The small subunit of exodeoxyribonuclease 7 from Planctomycetota poses a problem of mixed chemistry. Its helices present leucines, valines and tyrosines among many charged side chains, mostly acidic, so a partner must cover oily patches while accommodating the charges beside them. Here a 92-residue helical minibinder is edited against that surface.

Target sequence: MAKKPASTDSNPAAELSSDPSIARLGYEDAIRELEHLVESIERGDVGLEASLAAYKKGEQLLRHCKGLLDRAELTVREMSLAEAEQSAG

Starting binder: MPSRRSSRRRRRRRRRELKEIIKFLAELLKEIKKQAEEISEKLDEVDDDDDESIEKFLEFALKQIDKIKENLDKFEDALVEYIKALIKLLKQ

All structures and outcomes below are a structural model's predictions, plausible but unconfirmed by experiment. Each candidate is built from the baseline, the best design so far, and compared with it. Names such as Y27 always denote target residues, while binder residues are given by position.

What follows from K to M at position 69? The lysine, in the binder's second helix, rests against L69 and D70 and forms salt bridges with D70 and E73.

Result: The candidate is predicted to bind far more weakly and is dropped. The binder shifts, and methionine only grazes L62. A nonpolar side chain probably suits this acidic spot poorly.

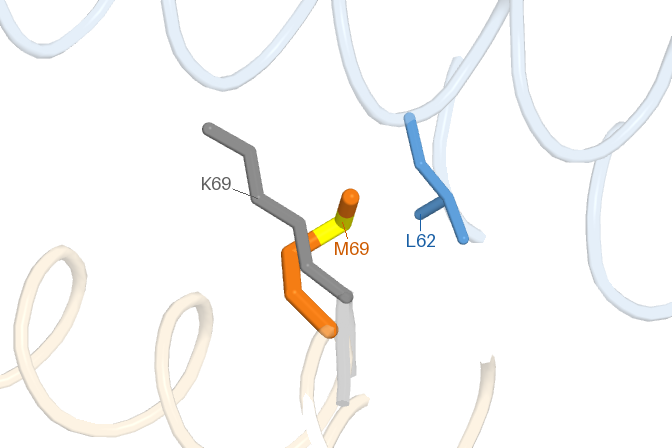
K to M at position 69 near L62, with the old binder overlaid on the new pose (old side chain gray, new orange, target residues blue). In every panel, a dashed line is a polar contact in that particular model; some don't hold up in repeat predictions, and the text doesn't count them.

How does Y to W at position 82 fare? Further along that helix, the tyrosine lies against I41 and hydrogen-bonds to S51.

Result: This design is predicted to bind more tightly and becomes the baseline. Tryptophan loses the hydrogen bond but touches I41, S51 and Y55, and its broader ring likely fills the space between them better.

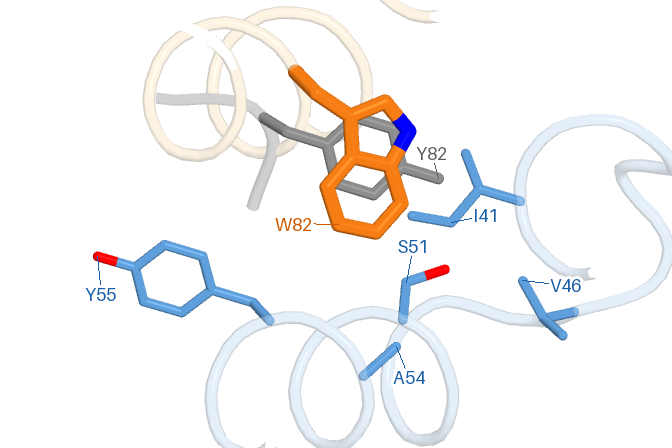
Y to W at position 82, among I41, S51 and Y55.

What about A to F at position 26, I to M at position 68 and L to F at position 79? The first-helix alanine skims V38, the isoleucine meets L69, and the leucine covers Y55 and G58.

Result: Predicted binding is about the same, so the baseline stays. Position 26 now reaches V38, E39 and E42, position 68 adds Y27, and position 79 adds L37 and I41. Small losses elsewhere may offset the extra packing.

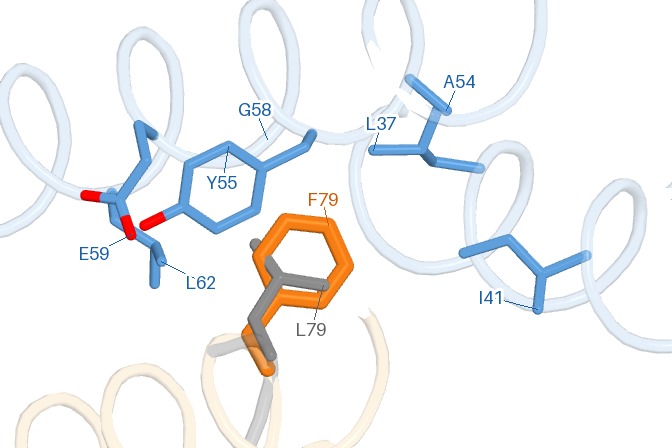
L to F at position 79, with L37, I41, Y55 and G58.

What happens with K to Q at position 33, S to A at position 40 and W to F at position 82? The lysine touches I31 and pairs with E35, the serine has no lasting contact, and the tryptophan spans I41, S51 and Y55.

Result: The trio is predicted to bind much more weakly and is discarded. Glutamine keeps I31 and hydrogen-bonds to E35, alanine makes no steady contact, and phenylalanine retains only I41. The smaller ring is a plausible cause, though no edit is isolated.

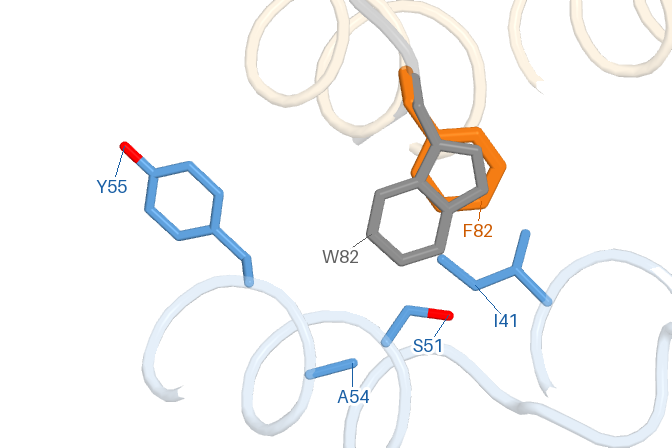
W to F at position 82, beside I41, S51 and Y55.

What comes of A to T at position 36, L to G at position 43 and L to Q at position 86? The alanine brushes Y27, the first leucine has no stable target contact, and the second just reaches S51.

Result: Predicted to bind more tightly, this candidate carries all three edits into the baseline. Threonine packs against Y27 and hydrogen-bonds to it, glutamine hydrogen-bonds to S51 and the V46 backbone, and glycine adds no contact. Matching polar partners may help, but the credit cannot be divided.

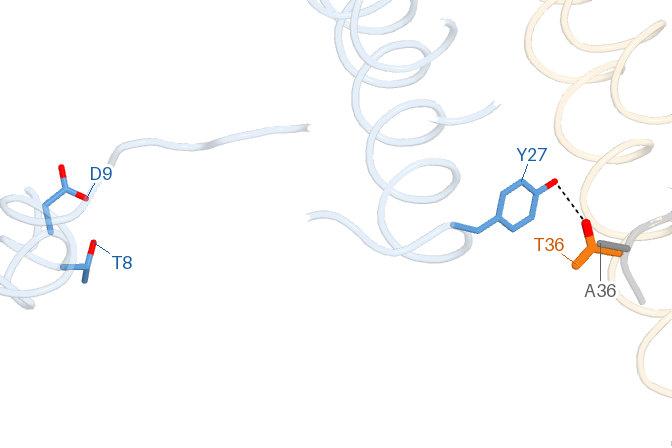
A to T at position 36, with T8, D9 and Y27.

How do L to I at position 62, I to S at position 65 and K to E at position 69 perform? The leucine covers E73, V76 and R77, the isoleucine touches A72 and E73, and the lysine bridges D70 and E73.

Result: They are predicted to bind more weakly together, and none is kept. Position 62 holds only V76, serine hardly reaches the target, and glutamate faces two acids. Lost packing and charge repulsion could both contribute.

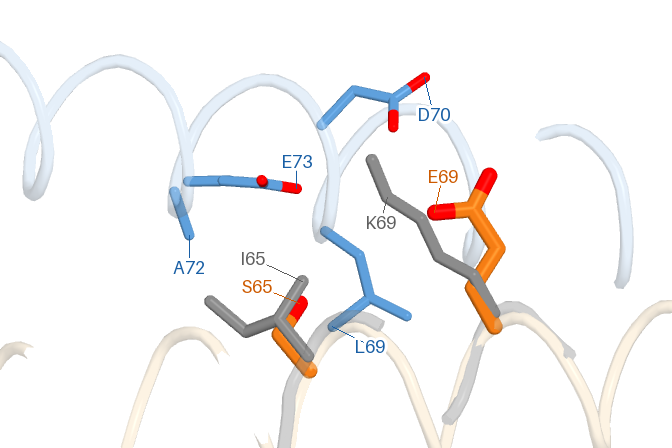
K to E at position 69 and I to S at position 65, near D70, A72 and E73.

What does L to K at position 58 do? The leucine sits against V76, M79 and S80.

Result: Predicted affinity barely moves, and leucine stays. Lysine touches V76, R77 and M79 and hydrogen-bonds to the backbone of the latter two. Its long carbon chain probably stands in for leucine.

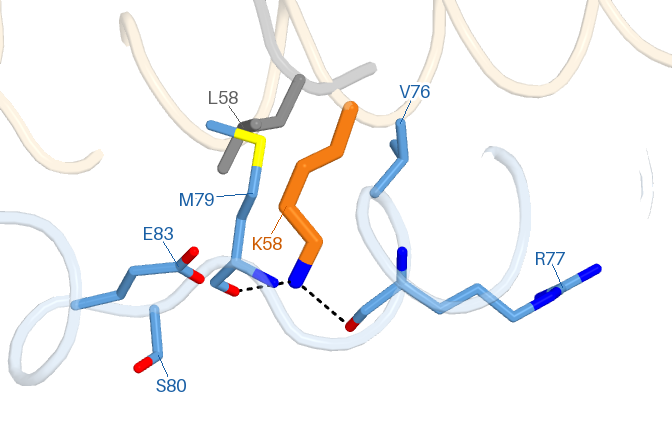
L to K at position 58, beside V76, R77 and M79.

What is the effect of T to V at position 36, K to I at position 69 and L to E at position 72? The threonine bonds to Y27, the lysine pairs with D70 and E73, and the leucine nestles against C65 and K66.

Result: This candidate is predicted to bind far more weakly and is set aside. The model cannot place it reliably, so its contacts are unknown. A nonpolar residue beside acids and a charge in a packing site are both suspects.

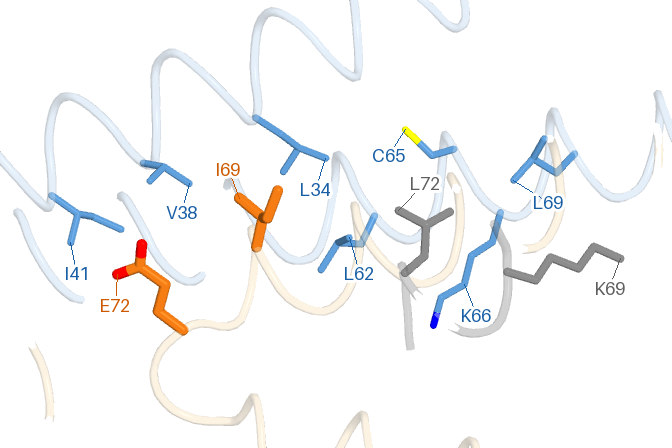
K to I at position 69 and L to E at position 72, overlaid on the earlier pose near L62, C65, K66 and L69.

Does I to K at position 54 matter? The isoleucine leans on E83.

Result: No clear change in binding is predicted, and the baseline holds. Lysine forms a salt bridge with E83, perhaps too exposed to water to add much.

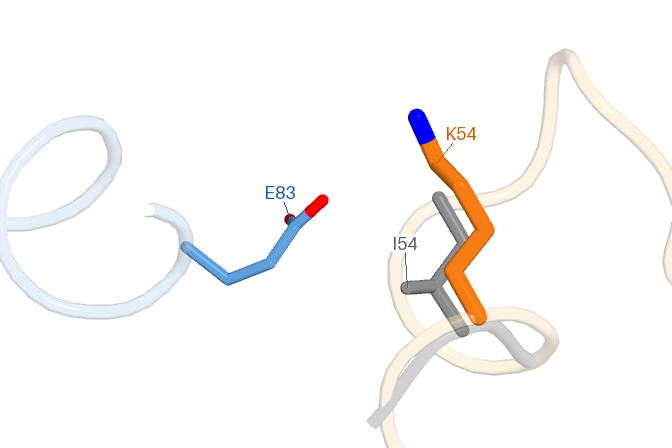
I to K at position 54, next to E83.

What about K to E at position 33? The lysine lies along I31 and is salt-bridged to E35.

Result: Binding is predicted to be similar, and the edit is not adopted. Glutamate still touches I31 despite the like charge of E35, suggesting that the original bridge contributes little.

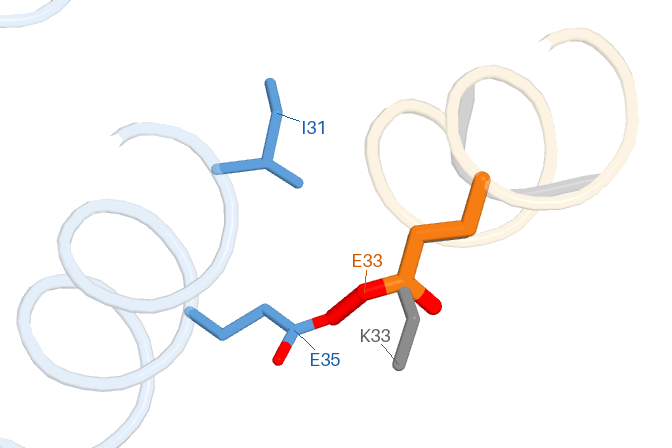
K to E at position 33, with I31 and E35.

What do I to V at position 54, E to Q at position 55 and E to R at position 76 bring? The isoleucine touches E83, and the first glutamate sits near that acid. The second lies against E59 and L62 and pairs with K66.

Result: The baseline remains, as predicted binding is comparable. Valine scarcely reaches E83, glutamine hydrogen-bonds to S80, and arginine pairs with E59 instead of K66. Exchanging one salt bridge for another may be an even trade.

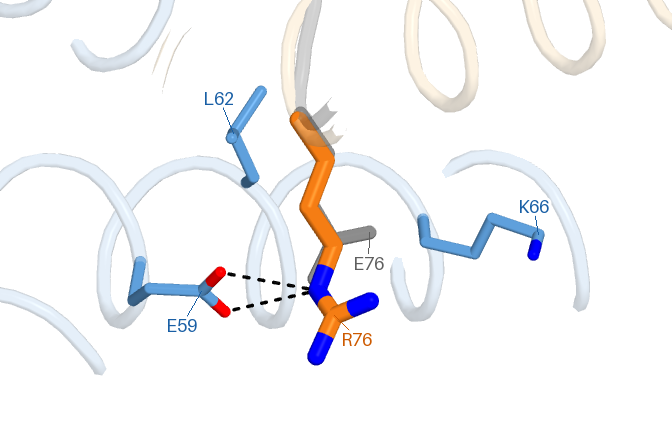
E to R at position 76, among E59, L62 and K66.

How do I to M at position 32, K to R at position 33 and I to L at position 83 compare? Position 32 grazes Y27 and I31, the lysine pairs with E35, and position 83 contacts S51, L52 and Y55.

Result: The prediction is essentially unchanged, and none is retained. Methionine skims Y27, arginine keeps the bridge while approaching R32, and leucine keeps all three partners. These conservative edits seem to preserve most of the chemistry.

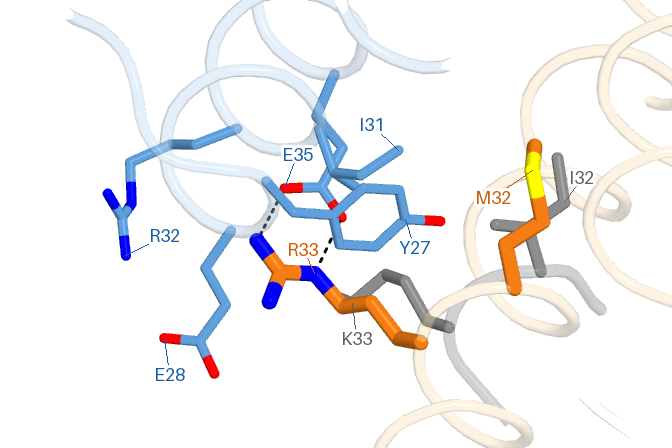
K to R at position 33 and I to M at position 32, near Y27, I31, R32 and E35.

What happens with L to G at position 90? Near the binder's end, this leucine touches L48.

Result: Expected binding stays level, and the baseline stands. Glycine loses L48, so this peripheral contact appears dispensable.

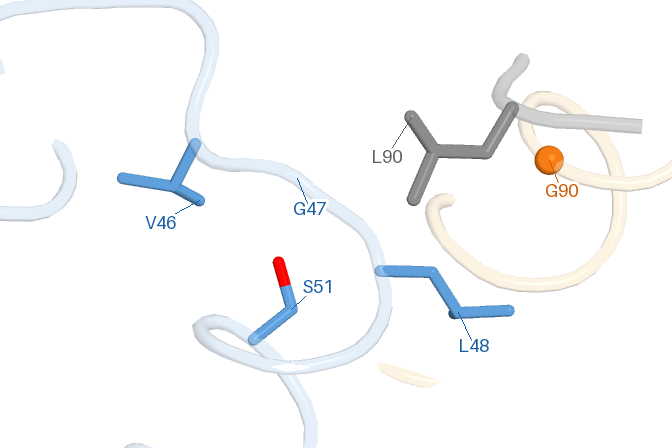
L to G at position 90, near L48 and S51.

And L to I at position 90? The edit replaces the same leucine against L48.

Result: Predicted binding is again about equal, and leucine remains. Isoleucine preserves the contact, as its similar size and oiliness would suggest.

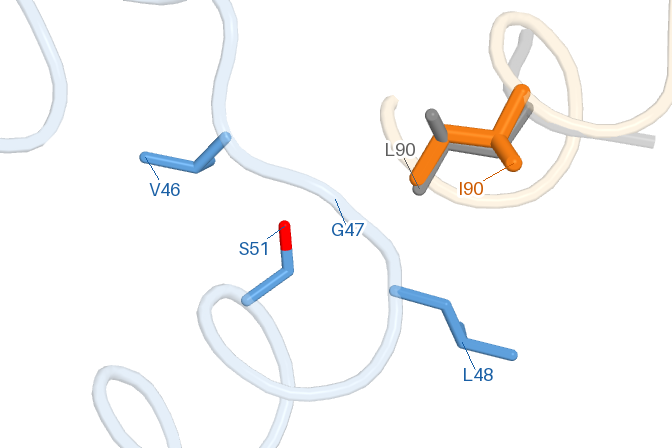
L to I at position 90, beside G47 and L48.

What follows from E to R at position 55? The glutamate sits close to the like-charged E83.

Result: With no appreciable difference predicted, the edit is left out. Arginine removes the like-charge pairing and hydrogen-bonds to S87, so the repulsion is probably mild.

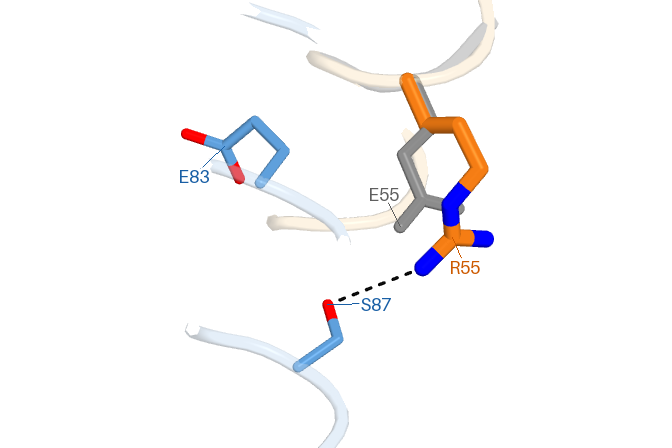
E to R at position 55, with E83 and S87.

How does L to S at position 29 fare? This first-helix leucine presses against L34 and E35.

Result: The candidate is predicted to bind about as well and is not carried forward. Serine only brushes L34, E35 and V38, and neighbouring packing thins. The contacts do not explain why this costs so little.

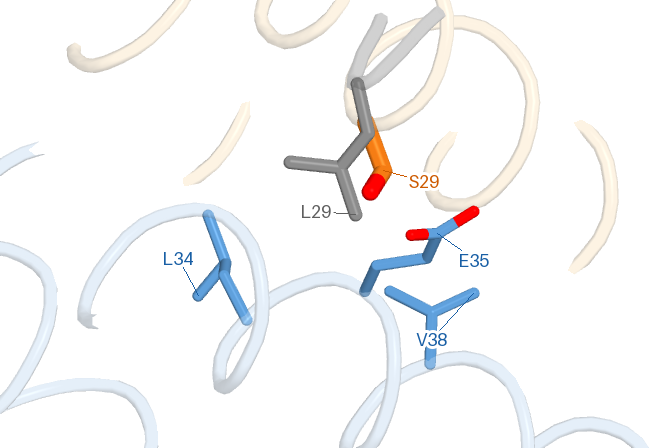
L to S at position 29, facing L34, E35 and V38.

What does T to G at position 36 do? The threonine touches Y27 and hydrogen-bonds to it.

Result: Predicted affinity holds steady, and threonine stays. Glycine loses Y27, which suggests that the earlier three-edit gain owes more to position 86 or 43, neither tested alone.

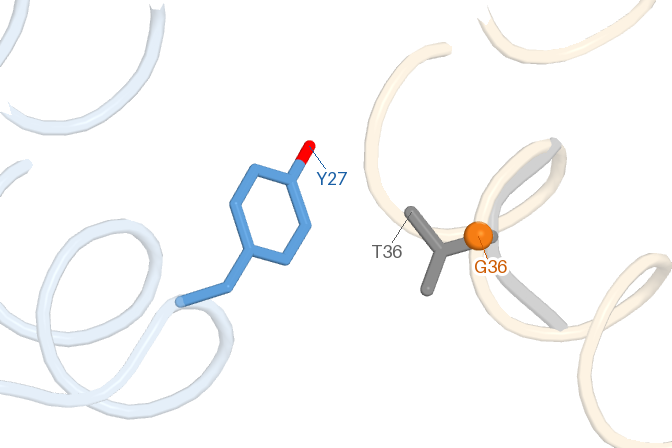
T to G at position 36, near Y27.

What comes of L to I at position 29, K to N at position 69 and V to L at position 80? The leucine meets L34 and E35, the lysine bridges D70 and E73, and the valine touches Y55.

Result: Binding is predicted to be much the same, leaving the baseline in place. Positions 29 and 80 keep their partners, while asparagine just grazes L69 and E73. The salt bridges thus seem unnecessary here, perhaps because a neutral polar residue tolerates acidic neighbours.

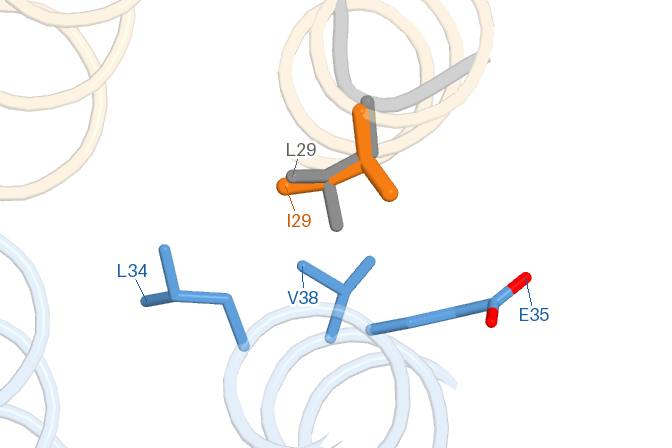
L to I at position 29, against L34, E35 and V38.

The best design is predicted to bind far more tightly than the starting binder. It carries T at position 36, G at position 43, W at position 82 and Q at position 86.

Final binder: MPSRRSSRRRRRRRRRELKEIIKFLAELLKEIKKQTEEISEKGDEVDDDDDESIEKFLEFALKQIDKIKENLDKFEDALVEWIKAQIKLLKQ

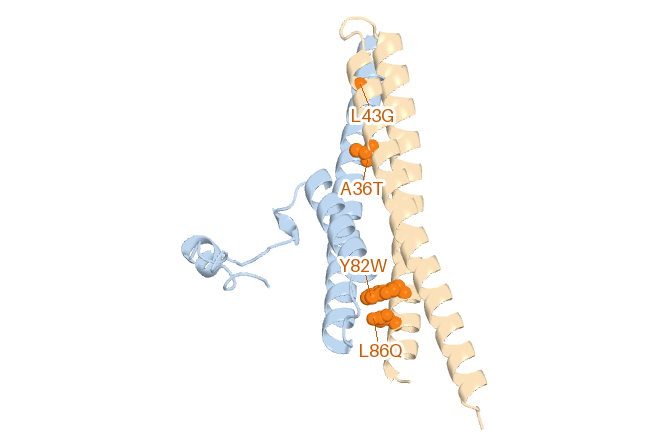
The final complex, with the target pale blue, the binder pale orange and the side chains that differ from the start as orange spheres.

The predictions favor a long, mostly nonpolar face on the second helix, formed by positions 58, 62, 65, 68, 72, 75, 79 and 83, although most are not tested singly. The clearest preference is tryptophan at position 82, against I41, S51 and Y55. Glutamine at position 86, bonding to S51 and the V46 backbone, belongs to a favorable combination. Position 69 suits lysine and tolerates asparagine in the one combination tried.

They disfavor methionine at position 69. Isoleucine or glutamate there, phenylalanine at position 82, isoleucine at 62, serine at 65 and glutamate at 72 also warrant caution, though each appears only within a losing combination. Positions 29, 33, 36, 54, 55, 58 and 90 accept quite different side chains, and adding a salt bridge or hydrogen bond at the interface's edge does not by itself promise tighter predicted binding.